Interviewer: What is the target?

Designer: It is Tfu_0045, a nucleoid-associated protein from Actinomycetota, or possibly one domain of it. The site combines a helical face with a neighbouring glycine-rich loop.

Interviewer: The target sequence is: MNPGGGLDMQAILQQAQQMQQQLMAAQQELDETKVTGSSGGGLVSVTMNGRGQVEDVSIDPKAVDPDDAAETAQTIADLVLAAIRDGERMVEEIQQQKMGPLAQGLGGGFPGLPGL

The starting binder, a nanobody numbered sequentially along its chain, is: QVQLVESGGGLVQAEGSLRLSCLVSGDDVELDIIGWYRQAPGKQREFVARIIDEVYLSYADSVRGRFTISKDNSKKTLYLQMGSLQPEDTAVYYCRLVYVGHYWGQGTQVTVSS

Predicted starting complex, target first:
């Protein structure tokens, strides 16, 4: 405790702990968030969480040309990649929405706090 | 009742350029999965380029940097701008659409002379 003298380290530490709690809560919210990227008019869907981890891939059988397996395989590979990129764009937007206010608070409210 | 008609093929000298077009006709057709393929004499048909949705472009390694795929959704038309053409690019070029089914055009001949 630094009552009445110099730099108040107790207040600085309490502010750092509050920011750490806010960051942990934001990260937990990202883990629980789901987004769905899609491609080919919805023939392929990819489910990702808020950290960008792929959790599921769904491929509509209409993407399959039963007369041309090699072309189907190439097309489905491109569709999966396109759906992943669509999902990654959504994840980046969500991360900016949830982490952006915390980054502004760190830059404006407590200069020089490392590691946040 | 989806139909694809390619055009713009022809004879061109090496290092030349051509622009292919593929007109897609049919009610309420969407160009979400559309691309170009080619078949050289005595070879299997091979992938050239594909557009998925509006922004995902894929090219075969043999044409990357020389060919540019594009489309105009309002005209229902797919394009292939082919540059730095070589005799190895000689083939019949087909467009393909995946939309409630799989559709091929009849092809357009491209011949590159040395």
């Amino acid at each position: 405790m630094n009552p009445g003298g110099g730099l108040d380290m107790q207040a600085i530490l309490q502010q750092a702990q509050q920011m750490q709690q806010q960051l942990m809560a934001a990260q937990q919210e990202l883990d629980e968030t789901k987004v769905t990227g899609s491609s080919g008019g919805g023939l392929v869907s990819v489910t990702m969480n808020g950290r960008g981890q792929v959790e599921d891939v769904s491929i509509d059988p209409k993407a399959v040309d039963p007369d041309d397996a090699a072309e189907t395989a190439q097309t489905i590979a491109d569709l999966v990649l396109a759906a992943i990129r669509d999902g990654e764009r959504m994840v980046e937007e969500i991360q900016q929405q949830k982490m952006g206010p915390l980054a502004q608070g760190l830059g404006g409210g407590f200069p020089g706090l490392p590691g946040l | 009742q989806v139909q694809l008609v390619e055009s713009g093929g022809g004879l061109v000298q090496a290092e030349g350029s051509l622009r292919l077009s593929c007109l897609v006709s049919g009610d309420d057709v969407e160009l979400d999965i559309i691309g170009w393929y080619r078949q050289a004499p005595g070879k299997q048909r091979e992938f050239v380029a594909r557009i998925i949705d509006e922004v995902y472009l894929s090219y075969a390694d043999s044409v990357r940097g020389r060919f540019t795929i594009s489309k105009d959704n309002s005209k229902k038309t797919l394009y292939l701008q082919m540059g730095s053409l070589q005799p190895e690019d000689t083939a019949v070029y087909y467009c393909r659409l995946v939309y409630v089914g799989h559709y091929w055009g009849q092809g357009t001949q491209v011949t590159v002379s040395s």

How do they meet?

Designer: The binder's CDR1 and CDR2 cover the target's loop at Gly40 and its helix from Thr75 to Arg85, while CDR3 lies near target Lys62, Val64, Asp65 and Glu71. All structures and outcomes here are computed, and none has been confirmed by experiment.

Interviewer: The first variant puts valine in place of Ile33, in CDR1, and phenylalanine in place of Tyr56, in CDR2. What do the original residues touch?

Designer: Ile33 rests on target Gly40 and Leu79, and Tyr56 on Asp78, Leu81, Ala82 and Arg85. The modelled interface improves, so this becomes the parent sequence, the basis for further mutations. Val33 keeps only Gly40, and Phe56 keeps all but Arg85. A less polar ring may suit this patch, but neither mutation can be credited alone.

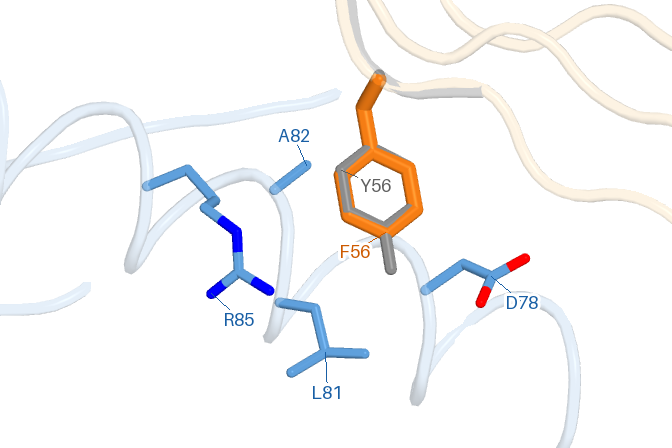
Phenylalanine in place of Tyr56, with the old side chain gray, the new one orange, and target Asp78, Leu81, Ala82 and Arg85 blue. Throughout, dashed lines are the polar contacts of just the one model drawn; the text counts only contacts that most of the models share.

Interviewer: What about glutamate in place of Asp53, in CDR2, with lysine in place of Arg96, in CDR3?

Designer: Asp53 touches target Ser39 and hydrogen-bonds to the Gly40 backbone, while Arg96 forms salt bridges with Asp65 and Glu71. This variant ranks far lower. The binder shifts, Glu53 lands on target Ala82, and Lys96 only grazes the acids. Either mutation could be responsible.

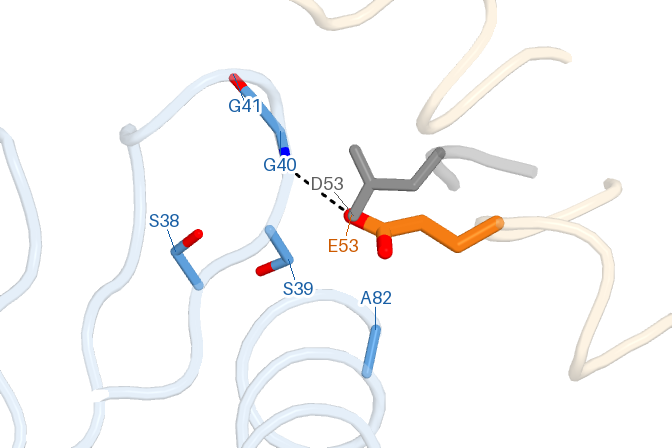
Glutamate in place of Asp53, with target Ser38 to Gly41 and Ala82.

Interviewer: And serine in place of Asp53, with phenylalanine in place of Val98?

Designer: Asp53 holds the target's loop, while Val98, in CDR3, just brushes target Leu43 and Lys62. The pair is predicted to be very damaging. In an altered pose, Ser53 meets target Ala82 and Arg85, and Phe98 meets Thr75. Losing the loop bond may matter, though the added bulk could too.

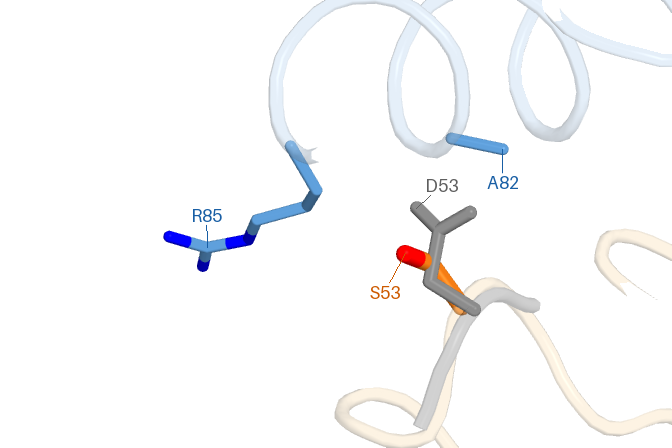
Serine in place of Asp53, poses overlaid, with target Ala82 and Arg85.

Interviewer: Asparagine in place of Asp53, alone?

Designer: That changes only the side chain bonded to target Gly40, and the modelled interface deteriorates sharply. The binder moves, leaving Asn53 on target Ala82. Asparagine is about the same size, so the charged carboxylate, a good acceptor for backbone NH groups, probably matters.

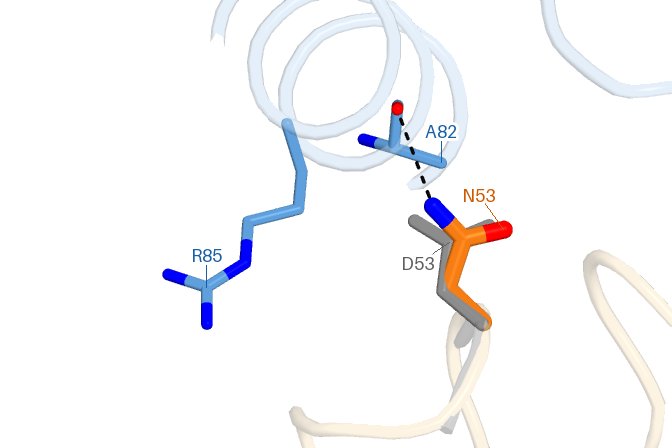
Asparagine in place of Asp53, poses overlaid, with target Ala82 and Arg85.

Interviewer: How about alanine in place of Val33 and asparagine in place of Arg50?

Designer: Val33 touches target Gly40. Arg50, in CDR2, pairs with target Glu71 and Asp78 and hydrogen-bonds to Thr75. Together the mutations are predicted to be tolerated, with no gain, so the parent sequence stays. Ala33 scarcely reaches target Leu79, but Asn50 hydrogen-bonds to Asp78. The binder's Arg45 and Arg96 pick up Glu71 and Thr75 respectively, which may compensate.

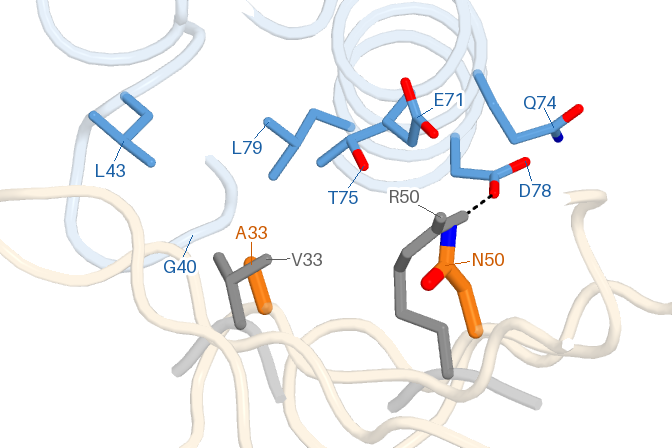
Asparagine in place of Arg50 and alanine in place of Val33, with target residues including Gly40, Glu71, Thr75, Asp78 and Leu79.

Interviewer: Isoleucine in place of Arg50?

Designer: Without arginine's links to target Glu71, Thr75 and Asp78, the modelled interaction gets much weaker. The pose changes, and Ile50 hardly contacts Asp78. A hydrocarbon side chain cannot donate a hydrogen bond to that acid, which is the likely problem.

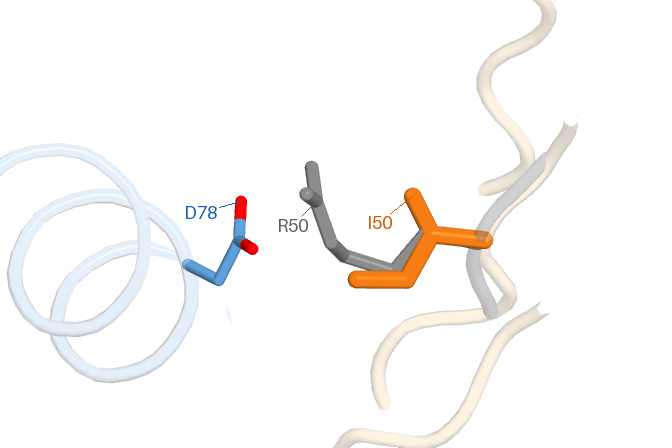
Isoleucine in place of Arg50, poses overlaid, with target Asp78.

Interviewer: What of proline in place of Asp32, with aspartate in place of Arg50?

Designer: Asp32, in CDR1, lies against target Gly40 and Gly41, and Arg50 offers positive charge to Glu71 and Asp78. The combination is predicted to be very harmful. Pro32 retains only Gly40, and Asp50 sits against the like-charged Asp78. Repulsion is plausible, although proline may contribute.

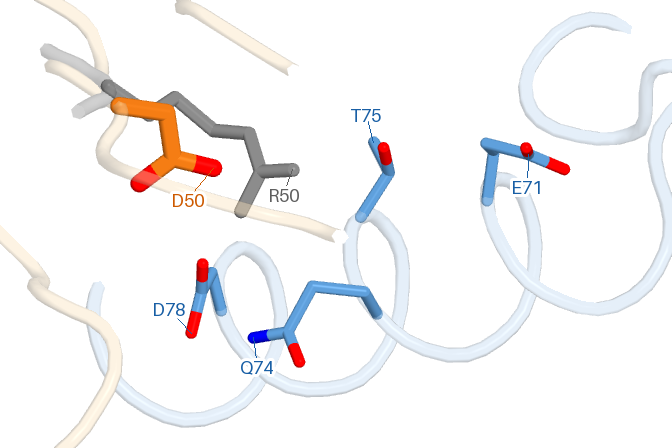
Aspartate in place of Arg50, with target Glu71, Gln74, Thr75 and Asp78.

Interviewer: Lysine in place of Arg96, by itself?

Designer: Arg96 bridges target Asp65 and Glu71. This variant ranks higher and becomes the parent sequence. Lys96 keeps both salt bridges, while the binder's Arg50 lets go of Glu71, so the contacts don't explain the gain. It does suggest that glutamate at 53 was the trouble in the earlier pair.

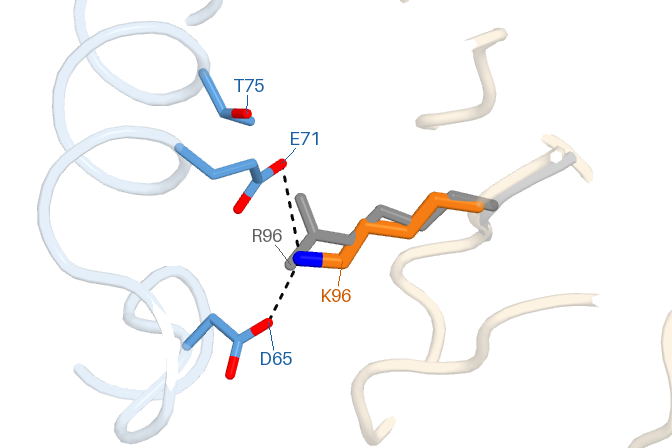
Lysine in place of Arg96, with target Asp65, Glu71 and Thr75.

Interviewer: Threonine in place of Val33, together with methionine in place of Phe56?

Designer: Val33 sits on target Gly40, and in this parent sequence Phe56 covers Asp78, Leu81, Ala82 and Arg85. The modelled interface deteriorates greatly. The binder repositions, with Thr33 skimming target Leu79 and Met56 touching just Leu81 and Arg85. Losing the ring may contribute, but the two effects are inseparable.

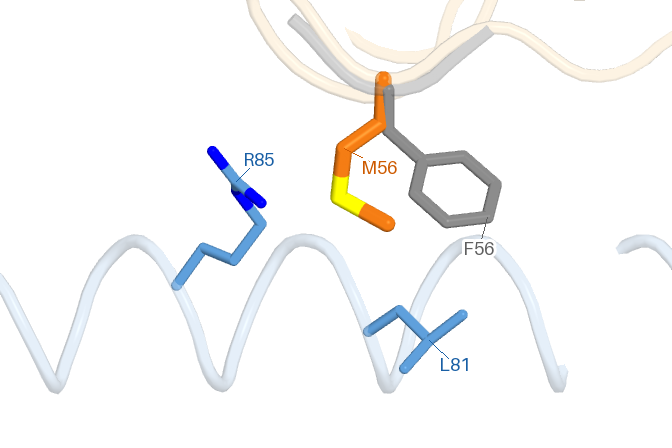
Methionine in place of Phe56, poses overlaid, with target Leu81 and Arg85.

Interviewer: Histidine in place of Phe56?

Designer: Phenylalanine spans the target helix from Asp78 to Arg85, and the swap is predicted to be harmful. His56 touches only Ala82. Its smaller, more polar ring probably covers this partly hydrophobic patch less well.

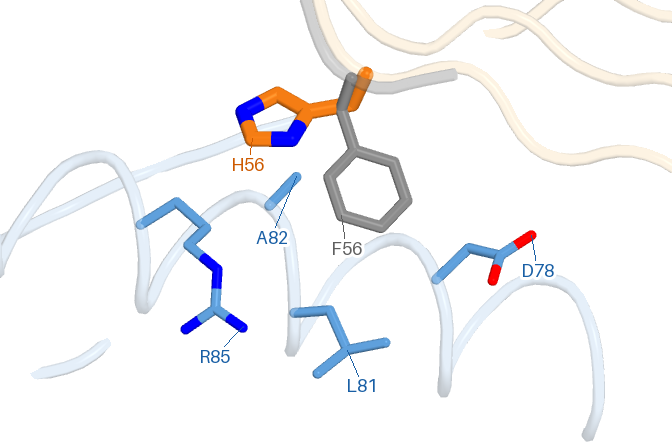
Histidine in place of Phe56, with target Asp78, Leu81, Ala82 and Arg85.

Interviewer: And valine in place of Phe56?

Designer: With that same helix-covering ring gone, the variant ranks lower. Val56 still reaches target Asp78, Leu81 and Ala82, and the binder's Val55 now touches Ala82 and Arg85. Hydrophobic character alone seems insufficient.

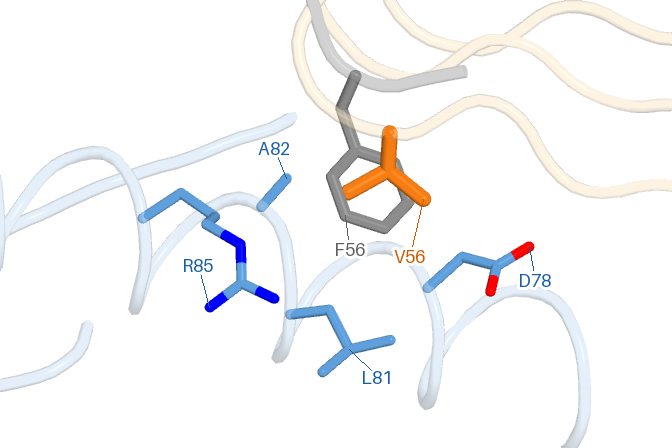
Valine in place of Phe56, with target Asp78, Leu81, Ala82 and Arg85.

Interviewer: What happens with glycine in place of Asp53?

Designer: Asp53 now touches target Ser39 and bonds to the backbone of both Gly40 and Gly41. The modelled interaction gets weaker. Gly53 makes no lasting contact, but the pose holds and the binder's Asp32 takes over both hydrogen bonds, perhaps limiting the loss.

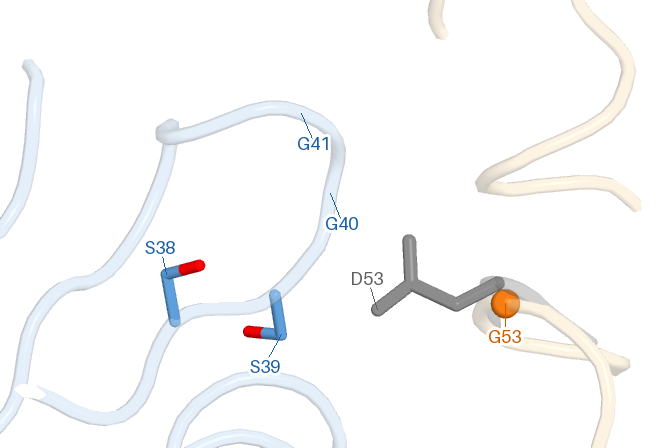
Glycine in place of Asp53, with target Ser38 to Gly41.

Interviewer: Glutamine in place of Asp53, plus isoleucine in place of Phe56?

Designer: The original residues grip the target's loop and helix respectively. Replacing both is predicted to be highly damaging. The binder shifts, Gln53 bonds to the backbone of target Ala82, and Ile56 touches only Leu81 and Arg85. Two footholds are probably disturbed at once.

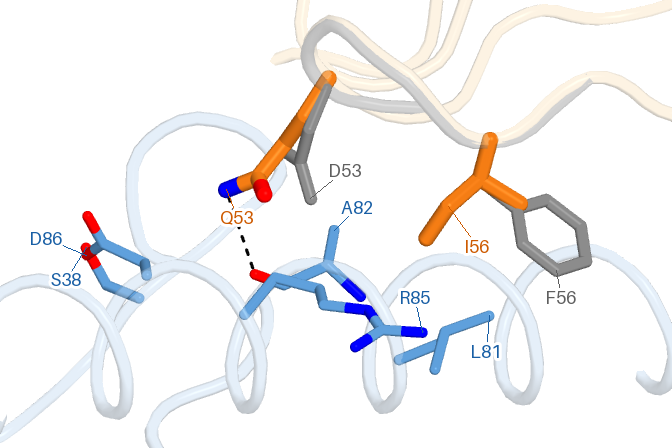
Glutamine in place of Asp53 and isoleucine in place of Phe56, poses overlaid, with target Ser38, Leu81, Ala82, Arg85 and Asp86.

Interviewer: What does isoleucine in place of Phe56 do alone?

Designer: Phe56 lies on target Asp78, Leu81, Ala82 and Arg85. The modelled interface deteriorates, though less than with glutamine included. Ile56 touches the same residues, so the contacts alone give no explanation. A flat ring may simply fit better than a branched chain.

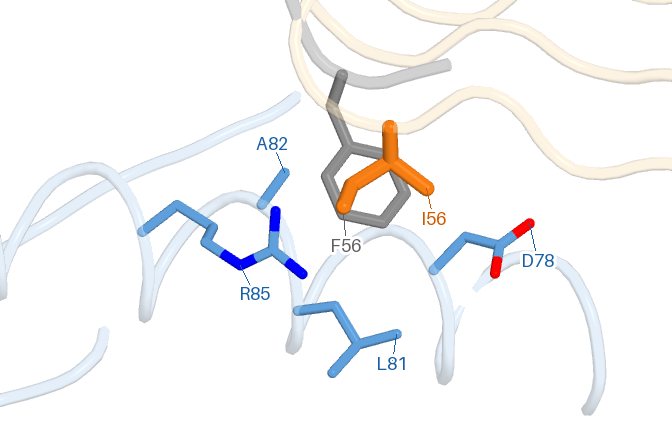
Isoleucine in place of Phe56, with target Asp78, Leu81, Ala82 and Arg85.

Interviewer: Glycine in place of Phe56?

Designer: That removes the whole side chain from the target helix, and the variant ranks much lower. Gly56 has no stable contact, the pose moves, and the binder's Arg50 loses target Thr75. Bulk here appears to help seat the rest of CDR2.

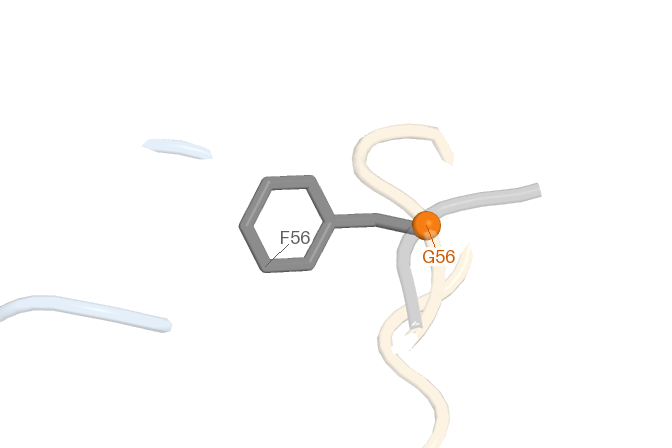
Glycine in place of Phe56, poses overlaid, with no target residue near enough to draw.

Interviewer: How about tyrosine in place of Arg50 and tyrosine in place of Asp53?

Designer: Arg50 engages target Thr75 and Asp78, and Asp53 engages the glycine loop. These mutations are predicted to be severely harmful. No reliable pose emerges, so the new contacts are unknown. Losing both charged anchors is a possible cause.

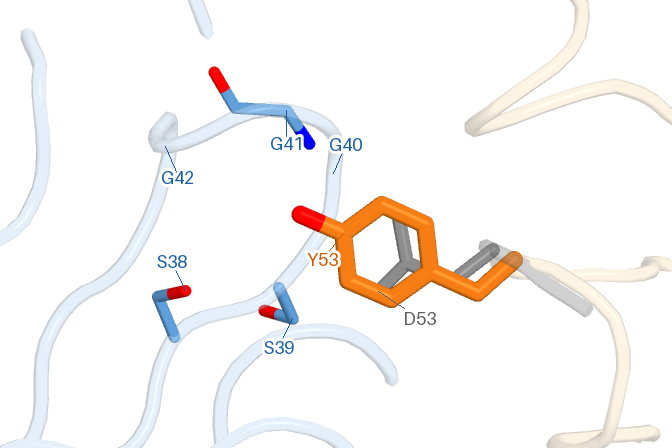
Tyrosine in place of Asp53, laid onto the parent sequence's pose, with target Ser38 to Gly42.

Interviewer: Serine in place of Phe56?

Designer: The ring normally packs around target Leu81 and Ala82, and the modelled interaction gets far weaker. Ser56 finds no consistent partner, and the binder shifts. Serine is probably too small and polar for this patch.

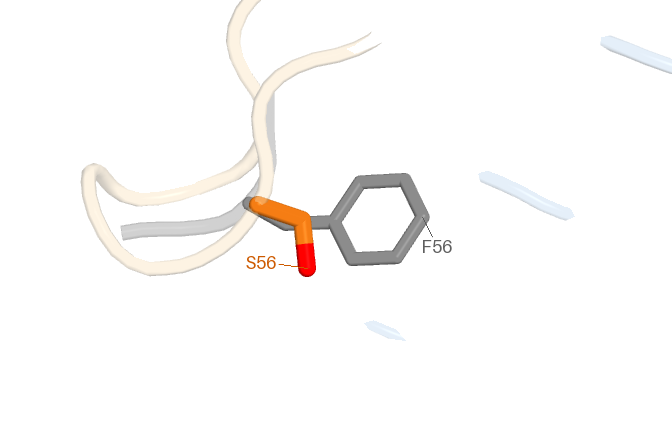
Serine in place of Phe56, poses overlaid, with no target residue near enough to draw.

Interviewer: Threonine in place of Asp53?

Designer: Aspartate bonds to the backbone of target Gly40 and Gly41, and this variant ranks far below the parent sequence. The pose changes and Thr53 ends up on target Ala82. A hydroxyl apparently cannot stand in for the carboxylate.

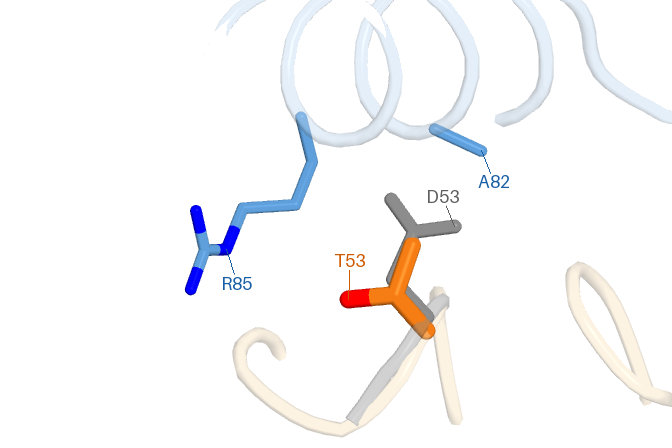
Threonine in place of Asp53, poses overlaid, with target Ala82 and Arg85.

Interviewer: Which design ranks best overall?

Designer: The one carrying Val33, Phe56 and Lys96. It ranks far higher than the start, and its predicted interface is moderately confident. Its sequence is: QVQLVESGGGLVQAEGSLRLSCLVSGDDVELDVIGWYRQAPGKQREFVARIIDEVFLSYADSVRGRFTISKDNSKKTLYLQMGSLQPEDTAVYYCKLVYVGHYWGQGTQVTVSS

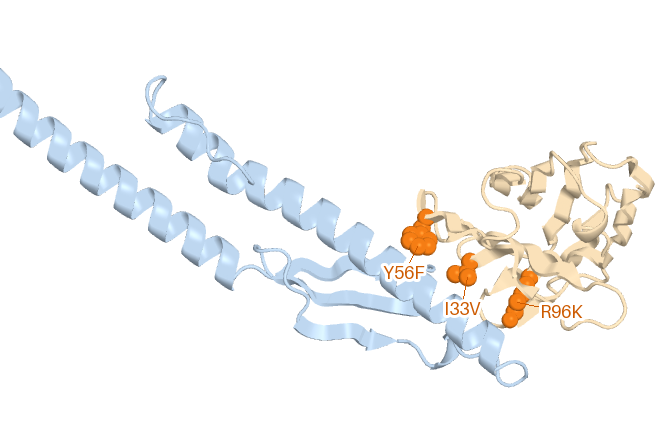
The final complex, with the target pale blue, the binder pale orange and the changed side chains as orange spheres.

Interviewer: So what does this target want from a binder?

Designer: The predictions favor aspartate at binder position 53, against the backbone of the target's glycine loop, and phenylalanine at 56, across Leu81 and Ala82. They favor lysine over arginine at 96, between target Asp65 and Glu71. Position 50 seems to need a hydrogen-bond donor for target Asp78: arginine, or asparagine, tolerated alongside Ala33. The binder's Tyr37, Ile52, Ser58 and His102 also make contacts, but are never varied. The predictions argue against replacing Asp53, even with close relatives, against small, polar or branched side chains at 56, and against isoleucine or, less certainly, an acid at 50.